The binder covered a patch of bacterial small ribosomal subunit protein uS5 where a strand, lined with both nonpolar and polar side chains, ran alongside two helical segments.

The target sequence was: MAEQQGGPGRGGQQQRGRGGGRGRGPRRDRDQQKSDLLEQVVHINRSSKVVKGGRRFSFSAIMAVGDGKGKVGVGLGKANEIADAIRKAGEVAKKNMITIPMVGGTIPHEVIGRFGAGRVLLKPAAPGTGVIAAGGVRAILTVAGVHDILTKQLGSNNPHNVVKAAMVGIKSLRTVEQVAARRGLKVREVYGLRGQAKE

The starting design, an 86-residue minibinder, was: MPWNRTLEVDDESMSADEIVERVKRELDRAKRGETVTLLVPVRNSKLFIELLTKLDKEALQYVESIETVDVDGVEEQRLVFRKIAQ

A model of the two together, with the target as the first chain:
């Protein structure tokens, strides 16, 4: 499928008034995800140094970015001005986006993500449970579009370690197909073994 | 007893500049230990980022926390400032 990268949507409101394209909505498989991206600031840290002439400030920002449809990334940015820290963090987050293997509105199995002293438990949950998470973990899951999940921070509450630990856990999730291939089972048999993994 | 104020942002009625000025006024009026809280819907993440980029360094020194919360079914970014002694 050829992409229309050249036109960055100038010429007014860009409406996608063209019939067929309009029927499918604006979603495409590449840059259109970025036009619909959700972004959240997970954490801002300001540090200062006492130097000969007073204090100097620097900022760090942690950003979570996602499409609300299973893709999510996080990024850290540092700069002398808050706007630059946020922009850098967002660029890193967009470059590092991954896809969560979703089962309905939840994840397929339990994992614990670890990074540094951070440890984050992620558990599947039934429809209607909602996102049980705090802080940066909630931000990640919200922009990713996870609707039902249970989480717990088991280790350090350092925001950077927590966010990275959550992403490590997400990266380690296996789809049902990956589980079946490893066990030599058909996908259908894996569903039966889990009992609750139906459509 | 501490006076804490919550500003729920309505993105269709206020610009980022108006919100920043409101935050500055509330922080000027706040006594030490009191908080000002902003709630901005997650779907309006551009406004939230614009607010952060327009706050000056004095206001940013008061930032205590940023969290994503569910308020009556609406996902909100919650920014809390706590007035501290300078």
């Amino acid at each position: 499928m050829a992409e229309q990268q050249g036109g960055p949507g100038r010429g007014g409101q860009q409406q996608r008034g063209r019939g067929g394209g309009r029927g499918r909505g604006p979603r495409r498989d590449r840059d259109q995800q970025k036009s619909d991206l959700l972004e959240q600031v997970v954490h801002i840290n300001r540090s200062s140094k006492v130097v000969k002439g007073g204090r100097r400030f620097s900022f760090s920002a942690i950003m979570a970015v996602g499409d609300g449809k299973g893709k999510v990334g996080v990024g850290l940015g540092k700069a002398n001005e808050i706007a630059d820290a946020i922009r850098k963090a967002g660029e890193v987050a967009k470059k590092n986006m991954i896809t969560i293997p979703m089962v309905g509105g939840t994840i397929p199995h339990e994992v614990i993500g670890r990074f540094g002293a951070g440890r984050v438990l992620l558990k599947p949950a039934a429809p209607g449970t909602g996102v049980i998470a705090a802080g940066g973990v909630r931000a990640i899951l919200t922009v990713a579009g996870v609707h039902d999940i249970l989480t717990k921070q088991l280790g350090s509450n350092n925001p950077h370690n927590v966010v990275k630990a959550a992403m490590v856990g997400i990266k380690s999730l296996r789809t049902v197909e990956q589980v079946a291939a490893r066990r030599g089972l058909k996908v259908r048999e894996v569903y039966g073994l889990r009992g609750q993994a139906k459509e | 007893m501490p006076w804490n104020r919550t500003l729920e942002v309505d993105d269709e009625s206020m610009s980022a500049d108006e919100i920043v000025e409101r935050v500055k006024r509330e922080l000027d009026r706040a006594k030490r230990g009191e908080t000002v809280t902003l709630l901005v819907p997650v779907r309006n993440s551009k406004l939230f980022i614009e607010l952060l980029t327009k706050l000056d360094k004095e206001a940013l020194q008061y930032v205590e926390s940023i969290e994503t919360v569910d308020v009556d079914g609406v996902e909100e970014q919650r920014l809390v400032f706590r007035k501290i002694a300078q």

Every structure and binding outcome here was computed rather than measured. Residues belong to the binder unless marked as the target's.

The first step combined T53Y, I66V and T68H. In helix 2, T53 had rested on target A83; in strand 3, I66 had touched target V41 and I44, and T68 had hydrogen-bonded to target Q40 and touched its R138. Once these replacements were made, the predicted interaction was about the same, so the starting design remained the incumbent. In a shifted pose, Y53 reached target I86, V66 paired backbones with target I44, and H68 bonded to the backbone of target V41. Losses at V42, L52 and L60 may have offset these gains.

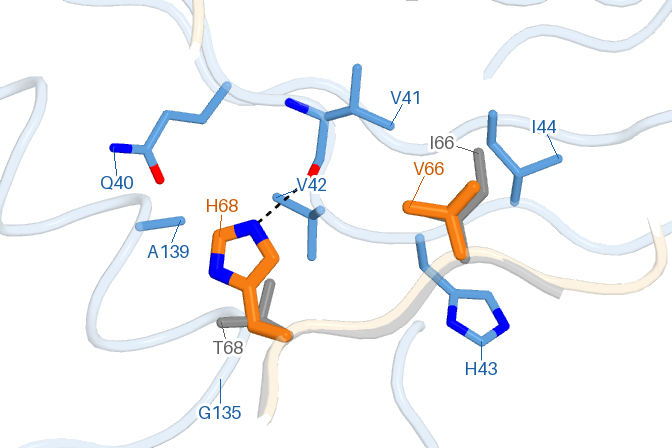
T68H and I66V near target Q40 to I44 and G135, with old side chains gray, new ones orange and target residues blue. Only one of the repeated predictions is pictured each time, with dashes for its possible hydrogen bonds; the text counts only contacts that most of the models share.

The next step, V42F, changed a loop residue that leaned on target Q40. Swapping in phenylalanine left an equally good predicted binder, and it was not kept. The ring also reached target T142, but T68 lost its hydrogen bond to target Q40, perhaps an even trade.

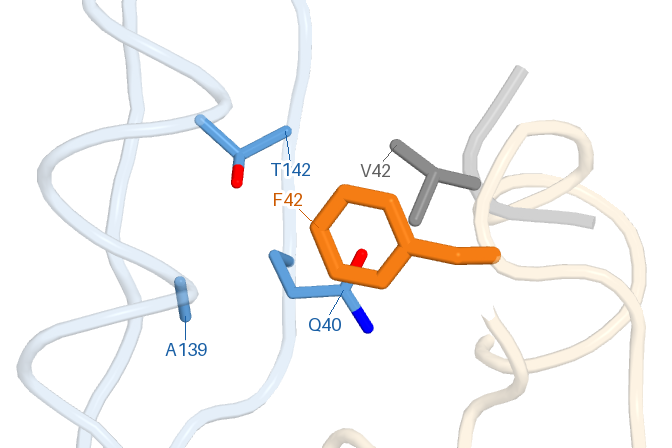
V42F beside target Q40, A139 and T142.

F48W, I49V, L52H and L60M came together. The original residues had formed a nonpolar face: F48 on the target's V41, I49 on its E39 and M63, L52 on its V41 and I86, and L60 on its F59 and I82. The variant looked like a far worse binder in the prediction and was dropped. No reliable pose emerged. Reshaping so much of that face, with a polar histidine in it, plausibly spoiled the fit.

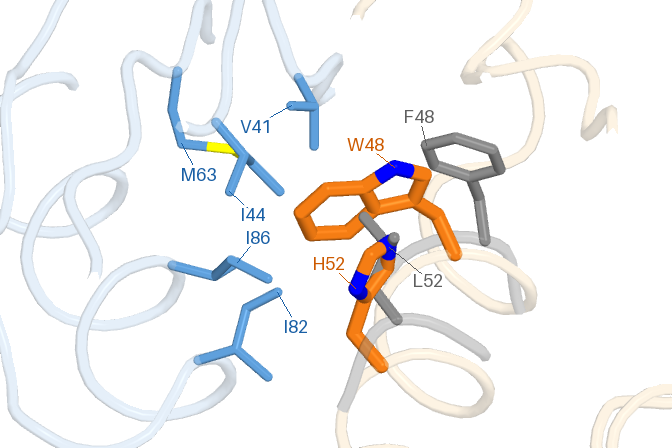
L52H and F48W among target V41, I44, M63, I82 and I86.

I66V was then tried alone, shortening the side chain that touched target V41 and I44. The computed interaction was preserved, and the incumbent stayed. The pose moved and valine held only target V41, suggesting that the extra methyl group contributed little.

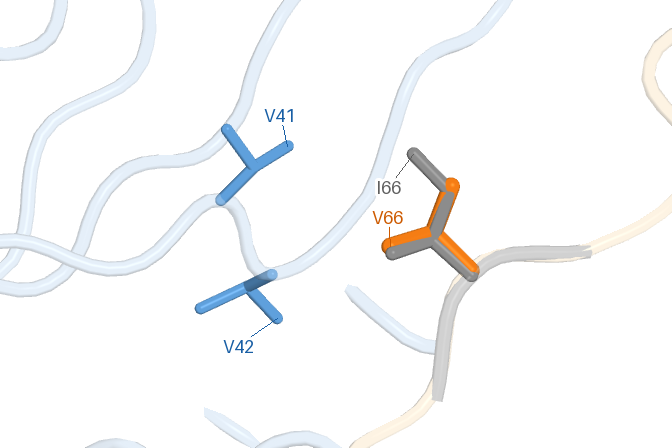
I66V beside target V41 and V42.

Another step joined L52M, D70S, E75Q and Q77E. L52 had lain on target V41 and I86, D70 had grazed target R138, E75 had formed a salt bridge with that arginine and touched target T142, and Q77 had touched target Q40 and bonded to the backbone of target V41. These replacements left a weaker predicted binder, which was discarded. With no dependable model of the complex, the cause could not be assigned, although two acids near the arginine had gone.

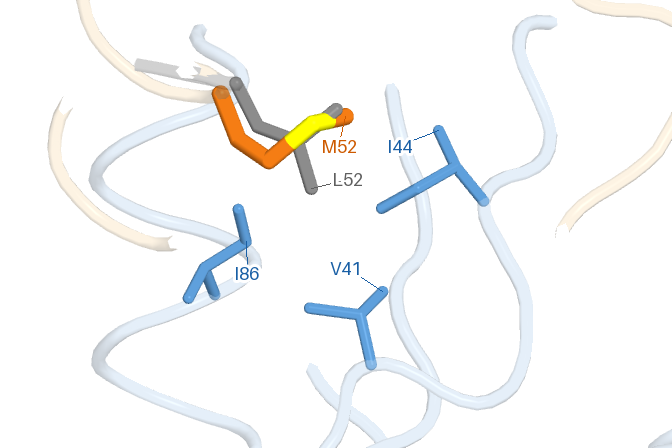
L52M with target V41, I44 and I86, overlaid on the earlier pose.

V42F returned with S45P, S65H and E75V. V42 had touched target Q40, S45 had bonded to the backbone of target E39, S65 had lacked a steady partner, and E75 had paired with target R138. This variant looked like a better binder in the model and became the incumbent. The pose shifted, and F42 spread over target Q40, R138 and T142 while its backbone bonded to that glutamine. P45 lay on target E39 and Q40, V75 touched target R138, and H65 found no steady contact. Since V42F alone had been neutral, its companions probably mattered, and the E75 salt bridge appeared dispensable here.

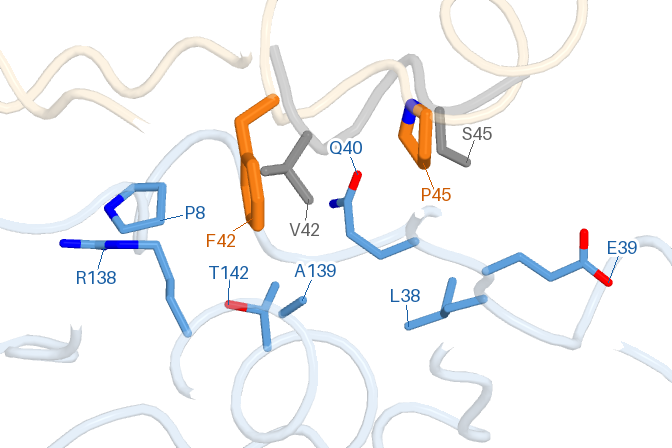
V42F and S45P near target E39, Q40, R138, A139 and T142.

T53I, T68I and Q77N followed. T53 still sat on target A83, T68 now only brushed target G135 and R138, and Q77 bonded to the backbone of target V41. With these in place, the predicted interaction was strengthened, and all three were carried forward. In an adjusted pose, I53 lay on target A83 and I68 on target G135, while N77 merely grazed target Q40. Isoleucine may suit such small residues, which leave room for a nonpolar neighbor, but no replacement was isolated.

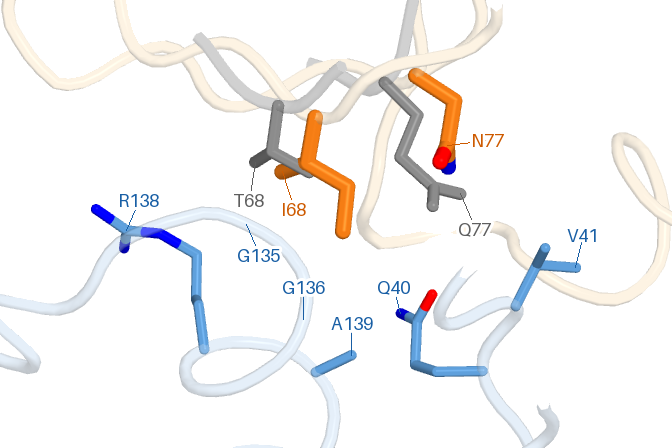
T68I and Q77N near target Q40, V41, G135 and R138.

L60Y altered a helix 3 residue that lay against target F59 and bonded through its backbone to target R46. Swapping in tyrosine left a far weaker predicted binder, and leucine stayed. The complex could not be placed with confidence. A larger, hydroxyl-bearing ring probably fitted poorly into the space beside target F59.

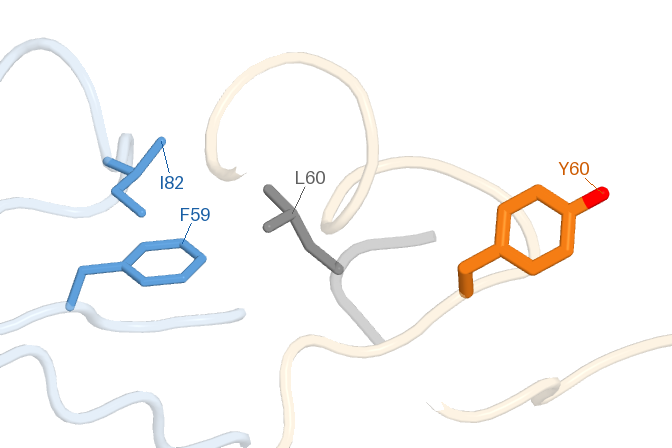
L60Y with target F59 and I82, overlaid on the earlier pose.

A85P changed a loop residue near the C terminus that had no steady target contact. The variant looked like a better binder by computation and took over as incumbent. Proline made no steady contact either, but the backbone of neighboring Q86 gained a hydrogen bond to target R55. Stiffening the tail may have helped, though the contacts offered little explanation.

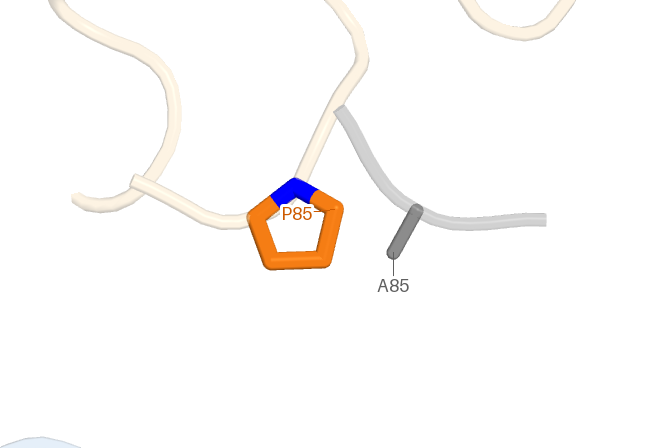
A85P, with no target residue near enough to be drawn.

The following step made T37A, N44L, L60P and D70E. T37 and N44 had no steady target contacts, L60 met target F59 and R46, and D70 by now formed a salt bridge with target R138. Once these were made, the modelled interaction was severely undermined, and the set was rejected. A37, L44 and E70 had no lasting partners, and P60 kept the backbone bond but left target F59. Lost packing, a proline-distorted helix and the broken salt bridge could each have contributed.

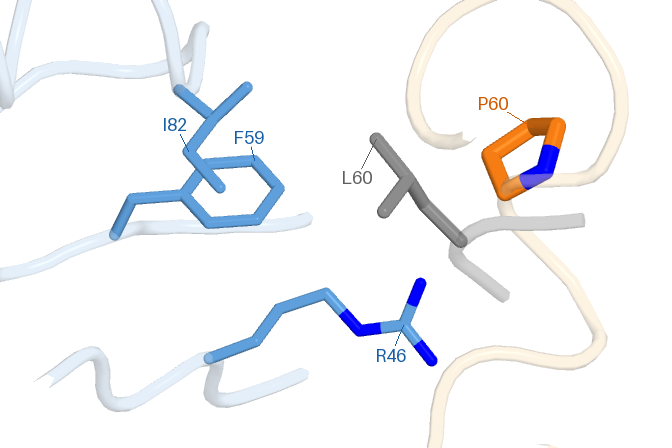
L60P near target R46, F59 and I82.

I49Q, L52F and Q86L were tried together. I49 had touched target V41 and M63, L52 had touched target I82 and I86, and Q86 had made its backbone bond to target R55. The replacements left a weaker predicted binder and were not retained. The pose shifted, with F52 keeping both isoleucine partners, L86 losing its bond and Q49 only skimming target E39. A polar amide seemed a poor match for the nonpolar site I49 had occupied, though it may not have acted alone.

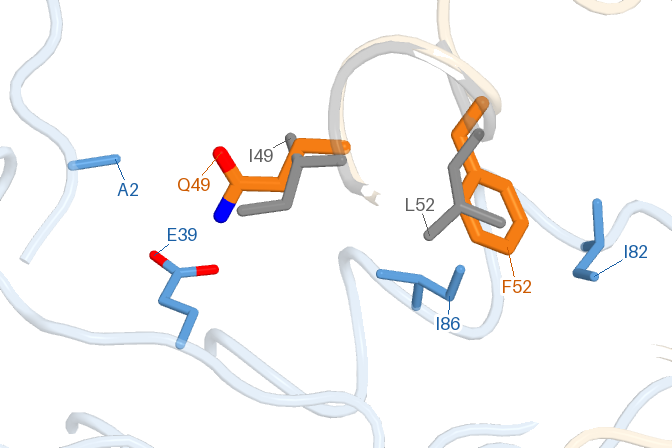
L52F and I49Q near target E39, I82 and I86.

Y62L replaced a helix 3 tyrosine that only grazed target R46. The variant looked like a far worse binder in the prediction, so tyrosine remained. L62 reached target I44, but the pose moved and the backbone bonds from L60 and Q86 to target R46 and R55 disappeared. The tyrosine may have supported the binder's own shape, a role that interface contacts would not reveal.

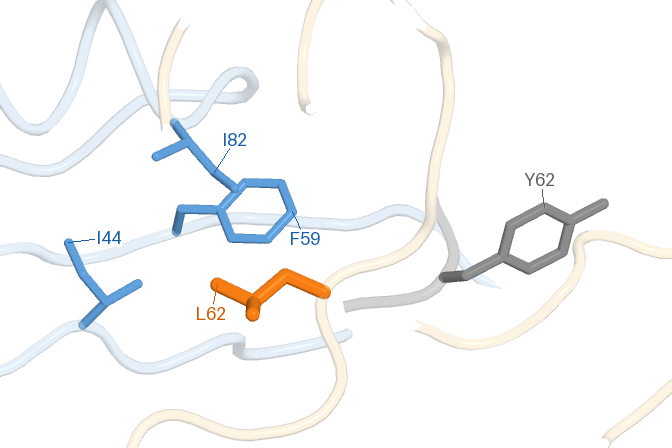
Y62L near target I44, F59 and I82.

P45K, L60A and Q86D then changed residues that had met the target at E39 and Q40, at F59 and R46, and at R55, respectively. The computed interaction was greatly weakened, and the incumbent stood. In the displaced pose, K45 barely reached its partners, A60 kept only target F59, and D86 had no steady contact. F42 lost much of its hold, and D56 came near the like charge of target E81. The damage seemed distributed, with no single cause evident.

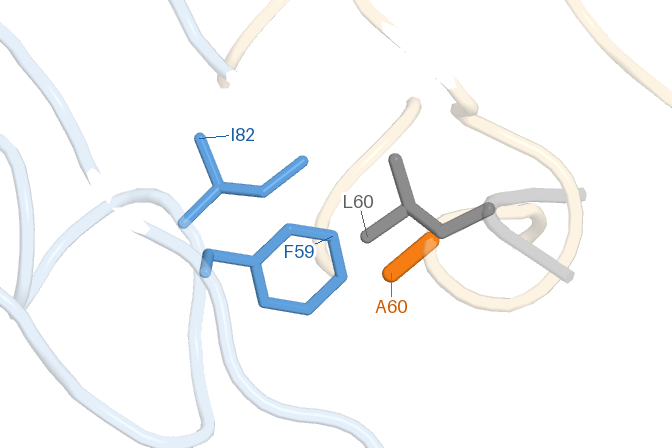
L60A beside target F59 and I82.

I49R changed just the isoleucine lying on target V41 and M63. Swapping in arginine left a weaker predicted binder, and it was set aside. R49 only brushed target E39, forming no salt bridge, and the pose shifted despite a new ion pair between E64 and target R46. Like the glutamine variant, this suggested that the position needed nonpolar packing.

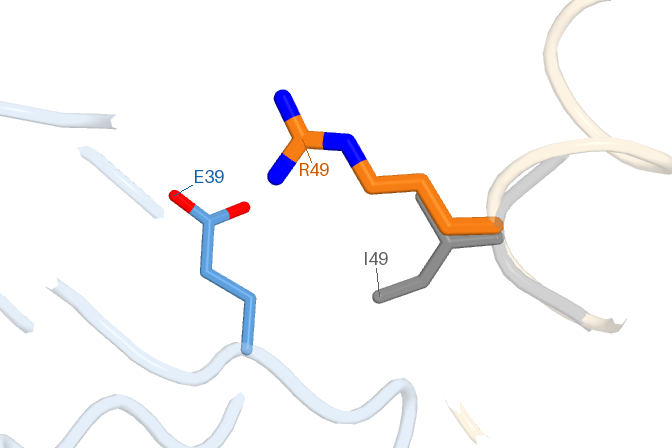
I49R beside target E39.

V63D replaced a loop valine that lightly touched target R46. The variant looked like a far worse binder in the model and was dropped. Aspartate likewise only grazed the arginine, while I49 lost target M63, L52 lost target I86 and L60 lost its backbone bond. A charge without a proper partner may have unsettled the loop and nearby packing.

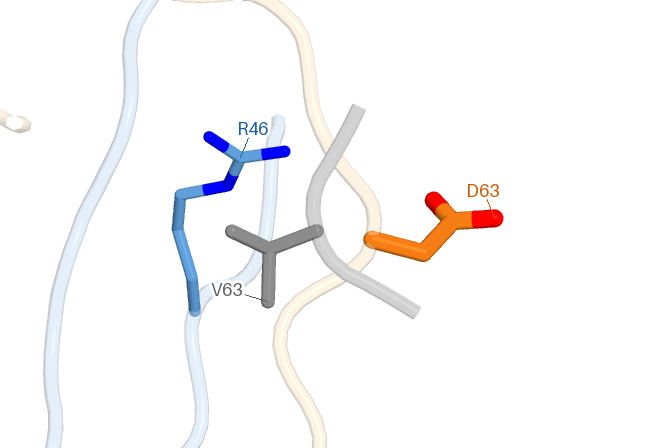
V63D beside target R46.

I66T changed the strand 3 residue resting on target I44. Once threonine was in, the predicted interaction was strengthened, and it became the incumbent. T66 still touched target I44, paired backbones with it and added a side-chain hydrogen bond to that backbone, while its own backbone bonded to target H43. E64 also paired backbones with target R46, though the L60 and Q86 bonds were lost. Similarly shaped valine had been neutral in the starting design, which pointed tentatively to the hydroxyl as the useful addition.

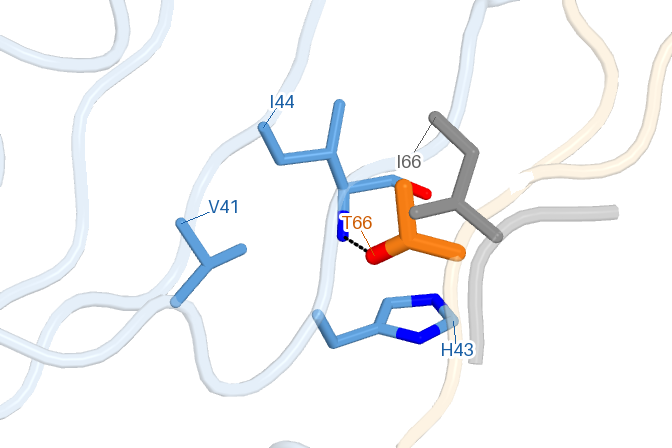
I66T alongside target V41, H43 and I44.

That design was the best overall, with a confidently modelled interface and far better predicted binding than the start. It carried V42F, S45P, T53I, S65H, I66T, T68I, E75V, Q77N and A85P.

Its sequence was: MPWNRTLEVDDESMSADEIVERVKRELDRAKRGETVTLLVPFRNPKLFIELLIKLDKEALQYVEHTEIVDVDGVVENRLVFRKIPQ

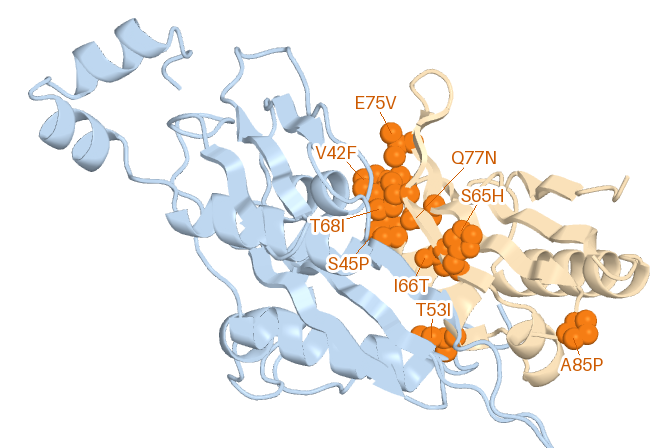
The final complex, with the target pale blue, the binder pale orange and side chains differing from the start as orange spheres.

The predictions favored a binder that combined nonpolar packing with hydrogen bonds along the target's strand. F48 and I49 covered target V41, L52 and I53 covered target I86 and A83, and leucine at 60 fitted against target F59 and I82. The backbones of Q61, V63 and E64 held target R46, and a small hydroxyl-bearing residue at 66 suited target H43 and I44. Around target R138, the preferred arrangement had an aromatic ring at 42, nonpolar side chains at 68 and 75, and aspartate at 70, although these were never shown to help individually. The predictions disfavored polar or charged residues at 49, tyrosine at 60, aspartate at 63 and leucine in place of Y62, the last two a warning that even residues with little target contact could matter.